An antibody Fv against Mytilus CLEC4E

A tryptophan in a loop was the most distinctive residue of this site on CLEC4E from Mytilus, lying among acidic and basic side chains. Everything described here, structures and outcomes alike, came from computation rather than experiment.

The target sequence, possibly one domain of the protein, was: MYFGIFVVLGLIESIRAPCPTTGWTHVGDSCYFFNWEKMAWSEAMEWCRSEGGYLAELNTKEENNKIQHLASIRHQEYYWLGARDEKTEGQWVWENSGTPVTFTDWWPGEPNIDDATIQDCLTLFSSLRFKWLDNDCQKLRRSICEIKLSH

The starting Fv was: VH: EVQLVESGGGLVQPGGSLRLSCAASGFTFSSALMNWVRQAPGKGLEWVSYIGTAFDRTYYADSVKGRFTISRDNAKNSLYLQMNSLRAEDTAVYYCARRAIITPGGYEVLLLLYWGQGTLVTVSS VL: DIVMTQSPLSLPVTPGEPASISCRSSQSPGKKPEIIDVDWYLQKPGQSPQLLIYLTSNRLSGVPDRFSGSGSGTDFTLKISRVEAEDVGVYYCMQDVDLITFGQGTRLEIK

Predicted complex (target, then binder):
Amino acid sequence: MYFGIFVVLGLIESIRAPCPTTGWTHVGDSCYFFNWEKMAWSEAMEWCRSEGGYLAELNTKEENNKIQHLASIRHQEYYWLGARDEKTEGQWVWENSGTPVTFTDWWPGEPNIDDATIQDCLTLFSSLRFKWLDNDCQKLRRSICEIKLSH
Amino acid sequence: EVQLVESGGGLVQPGGSLRLSCAASGFTFSSALMNWVRQAPGKGLEWVSYIGTAFDRTYYADSVKGRFTISRDNAKNSLYLQMNSLRAEDTAVYYCARRAIITPGGYEVLLLLYWGQGTLVTVSS
Amino acid sequence: DIVMTQSPLSLPVTPGEPASISCRSSQSPGKKPEIIDVDWYLQKPGQSPQLLIYLTSNRLSGVPDRFSGSGSGTDFTLKISRVEAEDVGVYYCMQDVDLITFGQGTRLEIK
């Protein structure tokens, strides 16, 4: 973050758009927001969309570690992330990008496949060293929103 | 300096209706997460309803679903509970309660921290 | 729903003696266990509930250090190392991992 919200005339090429509002944290090529309001997964996605984003998609170890650090200062909670288990195909998919989840950070024994729920949604939980768990999508959880910045 | 003041309680017959209000001051109401919690005479606390901020998301205890409606008016710093089809078991003191963030040691924690003094609702013939 | 069960429901204590209140959670059979923390409230006679302990073991600022909380899994405990007359009231455990639920309350009395 630098001086001046914009440069008058012709010198804009070095300045990225800032994160959209107070409360968003700039990490790498994205902005992240930790939403304290507990919602079901679909409501949390809708909330993120209303802010111009989506539930966070953690595609690399580096990105995952930075988000876990930010979650750690917010104390013990579950946070929705942007993936669901498509039980018809048995694969986890990032909802916003539509891509298969390939990088994972599951807590040992997760995802729990003996759950009676047809669809499960991805959470990050601070007390398990911020590892990934599957949860019933109708549970009320906090959430992490992401907005990807353009060049 | 945070204040929550409930009003609108009273005596009502079964099947009747009542609207509770909670006047809020000392904080930014529009960003606050608000709850109703009730306590029947001589009994414990029972969560009743919750209203969020961004989409005015509402949630209800099973015992009141379909009969009670929580709402907020951010211009008036007021929380409401519309109670319809009242039953004897709805007799209780109704508390307005606010979640608040505190930052002990730099960690953010969301707590059901501030409670009003309550307003009594009595449902009897 | 997560059910919170307190014991004892009534707790007479001699002033200056310790007190211990238990809170146990139950989970729906056949579902993944919820990992929870509990908050502890005191409701003094004629007053609104006031928060004492949050996230199982953390005292709210201004709460005397004779109060402590502990627990994990399904079993949680509030302890008062030396009960004073001002500690009289009803103690509630609460969880809010999903929808809020309270224990039934423990009435602490001086005998």

Numbering ran sequentially along each chain. Binder residues are marked HC for the heavy chain or LC for the light chain, and unmarked residues belong to the target. That tryptophan was Trp36, and HC CDR3 lay against it, while the LC loops faced a charged stretch including Asp134, Lys139 and Arg141. Each step was compared with the working design, the best one so far.

The first step combined HC L33F and HC F55L. HC Leu33, in CDR1, rested on Glu37, and HC Phe55, in CDR2, on Glu46, Trp47 and Ser50. The pair was predicted to leave the Fv binding more tightly, and was carried forward. HC Phe33 reached both Trp36 and Glu37, whereas HC Leu55 made no lasting contact. HC Arg57 also settled against Glu37, and HC Tyr59 hydrogen-bonded to the Lys38 backbone. A ring beside the tryptophan plausibly helped, though neither mutation was tried alone.

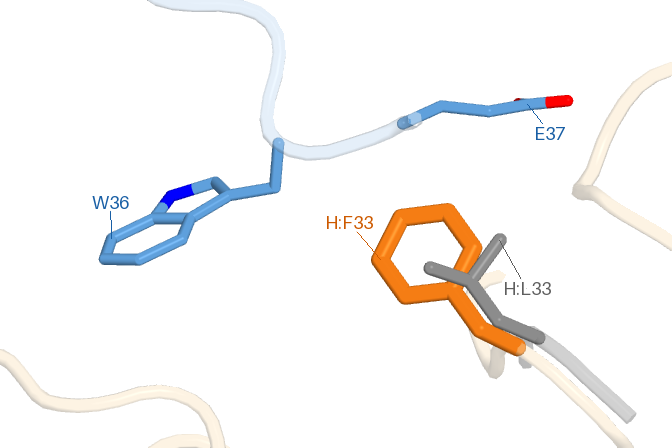
HC L33F beside Trp36 and Glu37, with the old side chain gray, the new one orange and target residues blue. Only one of the repeated predictions is pictured each time, with dashes for its possible hydrogen bonds; a bond that most other predictions lack is treated as absent in the text.

Next came LC K31P, in CDR1, where the lysine only grazed Asp136. Predicted engagement fell sharply, and the working design stayed. The variant could not be placed on the target with confidence. Proline restricts the backbone, so it may have distorted the loop holding LC Lys32 against Glu110 and Asp134.

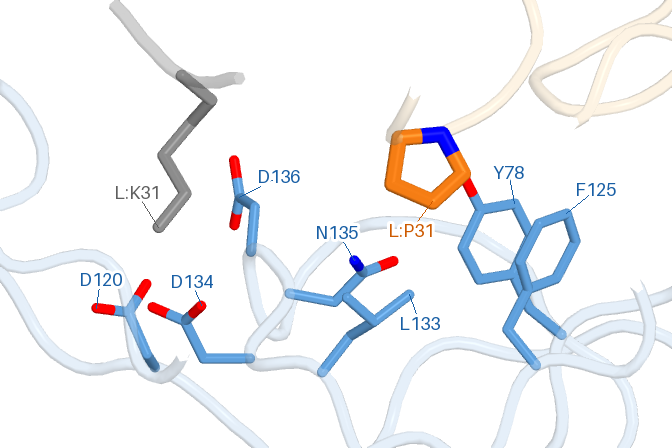
LC K31P laid onto the earlier design's pose, near Asp134, Asn135 and Asp136.

LC D98E lengthened a CDR3 aspartate that formed a salt bridge with Lys139. Incorporating it was expected to boost affinity, so it joined the working design. The glutamate kept the bridge, lay against Lys139 and Leu140, and hydrogen-bonded to the Leu140 backbone. The extra methylene apparently supplied useful reach, outweighing a few packing contacts lost elsewhere.

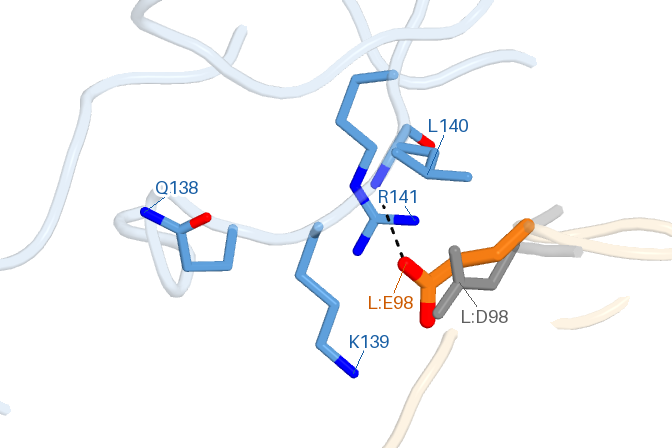
LC D98E with Gln138, Lys139, Leu140 and Arg141.

The following step paired HC I101L with LC L99Y, at CDR3 residues touching Trp36 and Leu140, respectively. My read was a loss in predicted affinity, and both were set aside. Each replacement kept its partner, so those contacts did not explain the result. LC Lys31 did come close to Lys139, a possible source of repulsion.

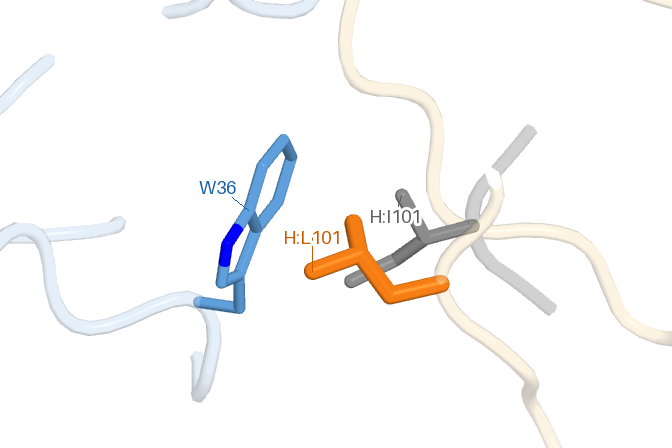
HC I101L beside Trp36.

HC Y50S and HC Y107E were tried together. HC Tyr50, in CDR2, brushed Glu37, while HC Tyr107, in CDR3, covered Ser72, Ile73 and His75. This variant was predicted to bind far less strongly and was dropped. No reliable pose emerged. Replacing a broad ring with a charge may have cost packing at the end of the target's helix, but the serine could also have been responsible.

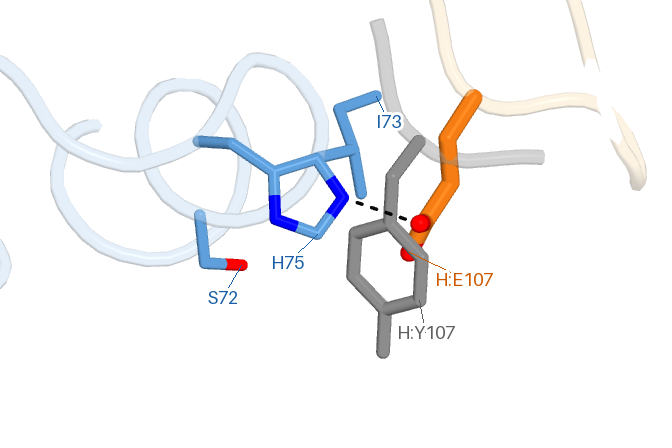
HC Y107E with Ser72, Ile73 and His75.

HC Y59L changed a CDR2 tyrosine lying against Leu140. In the prediction it roughly matched the working design, which kept its tyrosine. The leucine still touched Leu140, while HC Tyr50 gained a hydrogen bond to Glu37 and HC Arg57 one to the Lys38 backbone. The ring seemed dispensable, perhaps because its neighbors compensated.

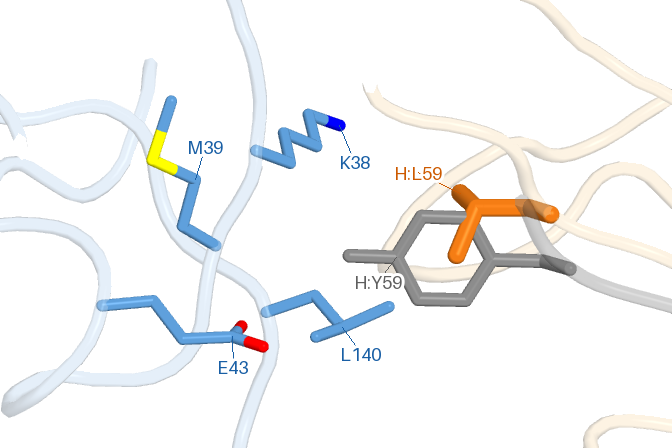
HC Y59L among Lys38, Met39, Glu43 and Leu140.

Then came HC T53R with LC I35F. The CDR2 threonine made a backbone hydrogen bond to Glu37; the CDR1 isoleucine made one to Tyr78 and nestled against Tyr78 and Phe125. These mutations were expected to leave the Fv binding less tightly, and were not retained. Both hydrogen bonds survived, and LC Phe35 leaned on Phe125 and Leu128. However, HC Glu108 stopped packing against Arg74, and LC Glu98 lost its bridge to Lys139. The added bulk may have shifted the fit.

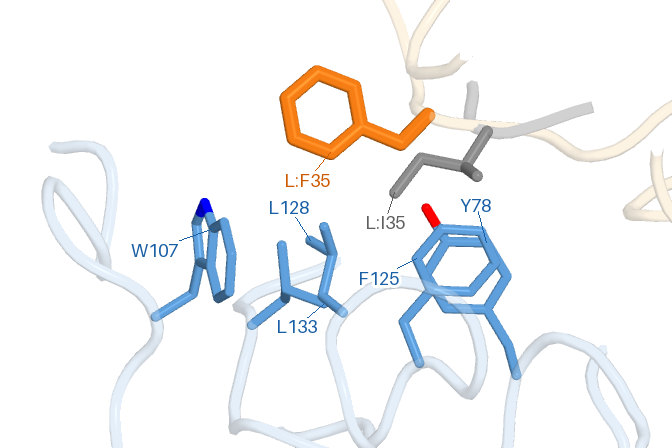
LC I35F with Tyr78, Phe125 and Leu128.

HC R57M and HC L110Q altered a CDR2 arginine resting on Met39 and a CDR3 leucine touching Trp36 and Arg142. Modelled engagement was greatly reduced, so the working design stood. The complex had no dependable arrangement to inspect. A polar amide might have suited the tryptophan poorly, or the arginine's charge might have been missed near the target's glutamates.

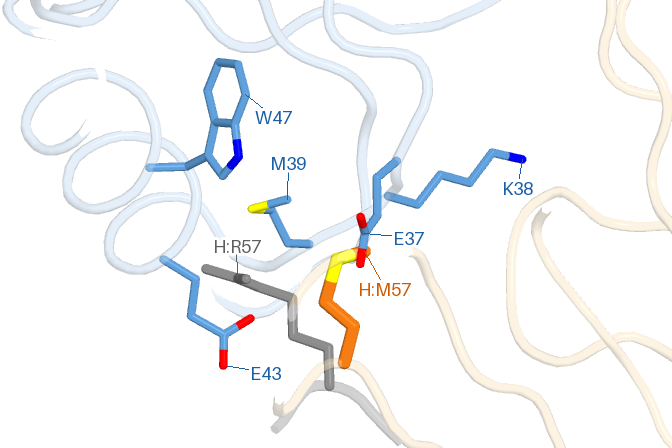
HC R57M laid onto the earlier design's pose, near Glu37, Met39 and Glu43.

HC R99E arrived with LC D37Q. The CDR3 arginine had no persistent target contact, and the CDR1 aspartate just skimmed Gln76. Incorporating the pair was predicted to raise affinity, and both were kept. HC Glu99 still made no steady contact, LC Gln37 lightly touched Glu77 and Ser127, and LC Val97 lost a backbone hydrogen bond to Lys38. These contacts offered little explanation. Removing a negative charge near Glu77, or altering loop support, might have contributed.

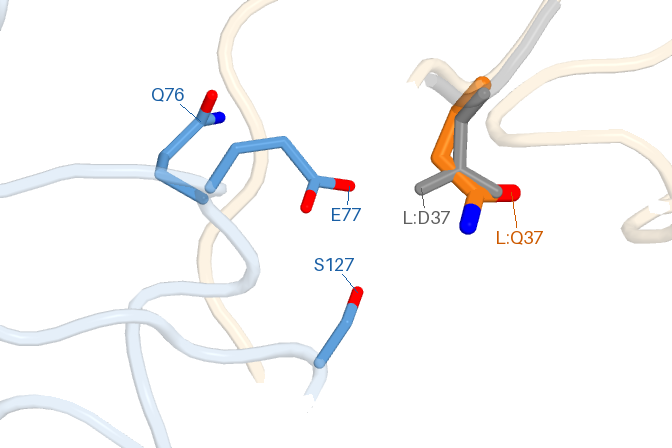
LC D37Q with Gln76, Glu77 and Ser127.

LC E98Y replaced the glutamate that bridged to Lys139 and held the Leu140 backbone. I read this as a large loss in computed affinity, and the glutamate stayed. Tyrosine retained only packing on Lys139. Without a carboxylate, it evidently could not supply the same polar interactions.

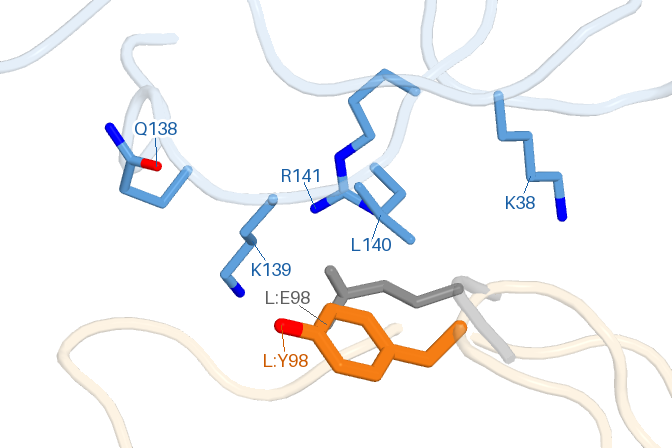
LC E98Y with Lys38, Lys139 and Leu140.

Another step combined HC Y59M and LC L55M. The tyrosine now hydrogen-bonded to the Lys38 backbone as well as touching Leu140, and the leucine, in CDR2, lay on His75. The variant was predicted to bind less strongly and went no further. HC Met59 kept only Leu140, while LC Met55 touched His75 and Gln76. Despite some gains elsewhere, HC Tyr107 left His75, LC Leu99 left Leu140, and LC Asp96 approached the like-charged Glu77. Since leucine had been tolerated at HC position 59, these wider shifts seemed a likelier cause than the missing hydroxyl alone.

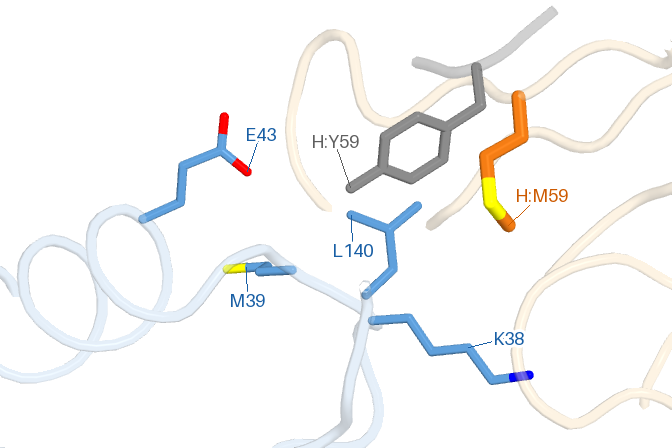
HC Y59M among Lys38, Met39, Glu43 and Leu140.

HC E108P changed a CDR3 glutamate that packed against Trp36 and Arg74, formed a salt bridge with Arg74, and made backbone-to-backbone hydrogen bonds with Ile73 and His75. By prediction it badly underperformed the working design and was discarded. Only the Trp36 contact remained; HC Tyr107 also lost His75, and LC Glu98 its salt bridge. Proline lacks both a charge and a backbone NH, which likely undid this attachment.

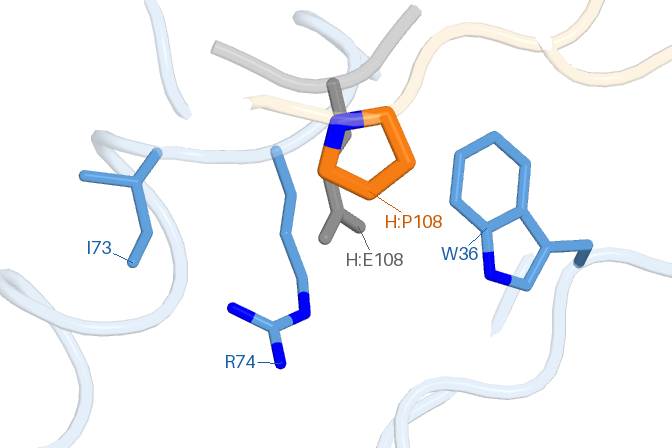
HC E108P with Trp36, Ile73 and Arg74.

LC E98W returned to the glutamate engaging Lys139 and Leu140. It was expected to leave the Fv binding far less tightly, and was not adopted. The tryptophan merely grazed Lys38 and Leu140, although LC Val97 regained its hydrogen bond to Lys38. As with tyrosine, aromatic bulk seemed a poor substitute for an acid.

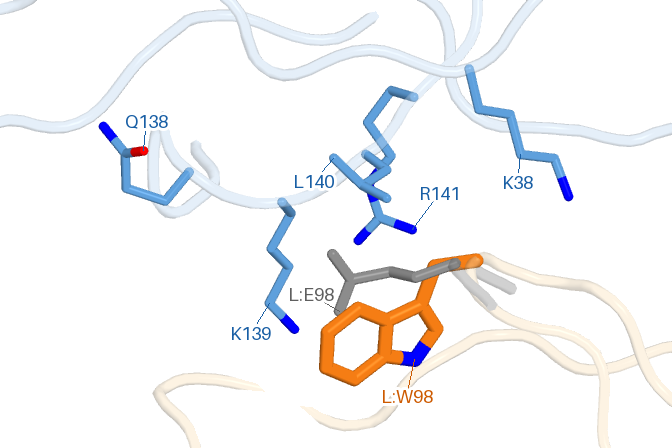
LC E98W with Lys38, Lys139 and Leu140.

HC L110I swapped the leucine on Trp36 for its isomer. Computed engagement was reduced, so leucine remained. Isoleucine still touched Trp36, and LC Glu98 gained a backbone hydrogen bond to Lys38, but LC Asp96 lost its salt bridge to that lysine. Branching nearer the backbone may have nudged the loops, suggesting that shape mattered alongside hydrophobicity.

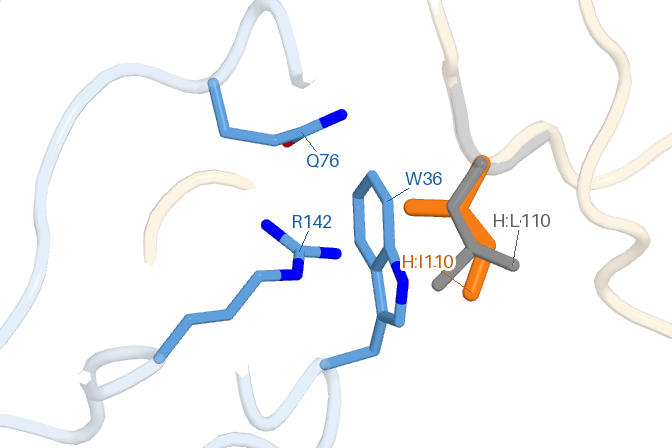
HC L110I with Trp36, Gln76 and Arg142.

The best design overall carried HC L33F, F55L and R99E, with LC D37Q and D98E. It was predicted to bind far better than the start, with a confidently modelled interface.

Its sequence was: VH: EVQLVESGGGLVQPGGSLRLSCAASGFTFSSAFMNWVRQAPGKGLEWVSYIGTALDRTYYADSVKGRFTISRDNAKNSLYLQMNSLRAEDTAVYYCAREAIITPGGYEVLLLLYWGQGTLVTVSS VL: DIVMTQSPLSLPVTPGEPASISCRSSQSPGKKPEIIQVDWYLQKPGQSPQLLIYLTSNRLSGVPDRFSGSGSGTDFTLKISRVEAEDVGVYYCMQDVELITFGQGTRLEIK

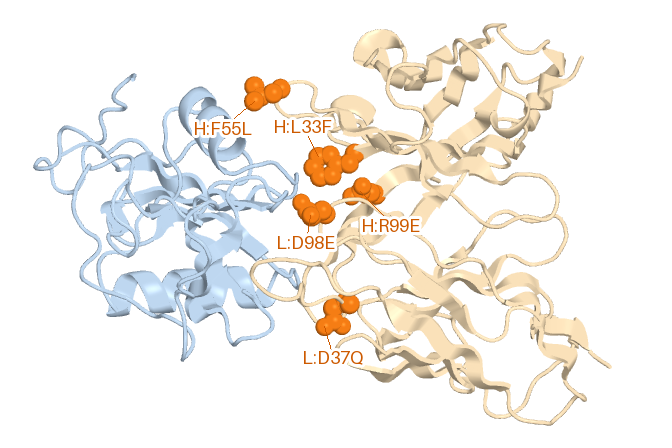
The final complex, with the target pale blue, the binder pale orange and side chains differing from the start as orange spheres.

What the predictions favored was hydrophobic packing around Trp36, with charges matched along the neighboring loops. HC Phe33, Ile101 and Leu110 surrounded the tryptophan, and HC Tyr107 covered Ser72, Ile73 and His75, though of these only position 110 was varied alone. HC position 108 called for an acid facing Arg74 and a backbone free to hydrogen-bond. LC position 98 preferred glutamate to aspartate for reaching Lys139 and Leu140, while HC position 59 accepted tyrosine or leucine. LC Lys32, Glu34 and Asp96, never varied, supplied further salt bridges. The clearest things to avoid were proline at LC position 31 or HC position 108, large aromatics at LC position 98 and, less severely, isoleucine at HC position 110.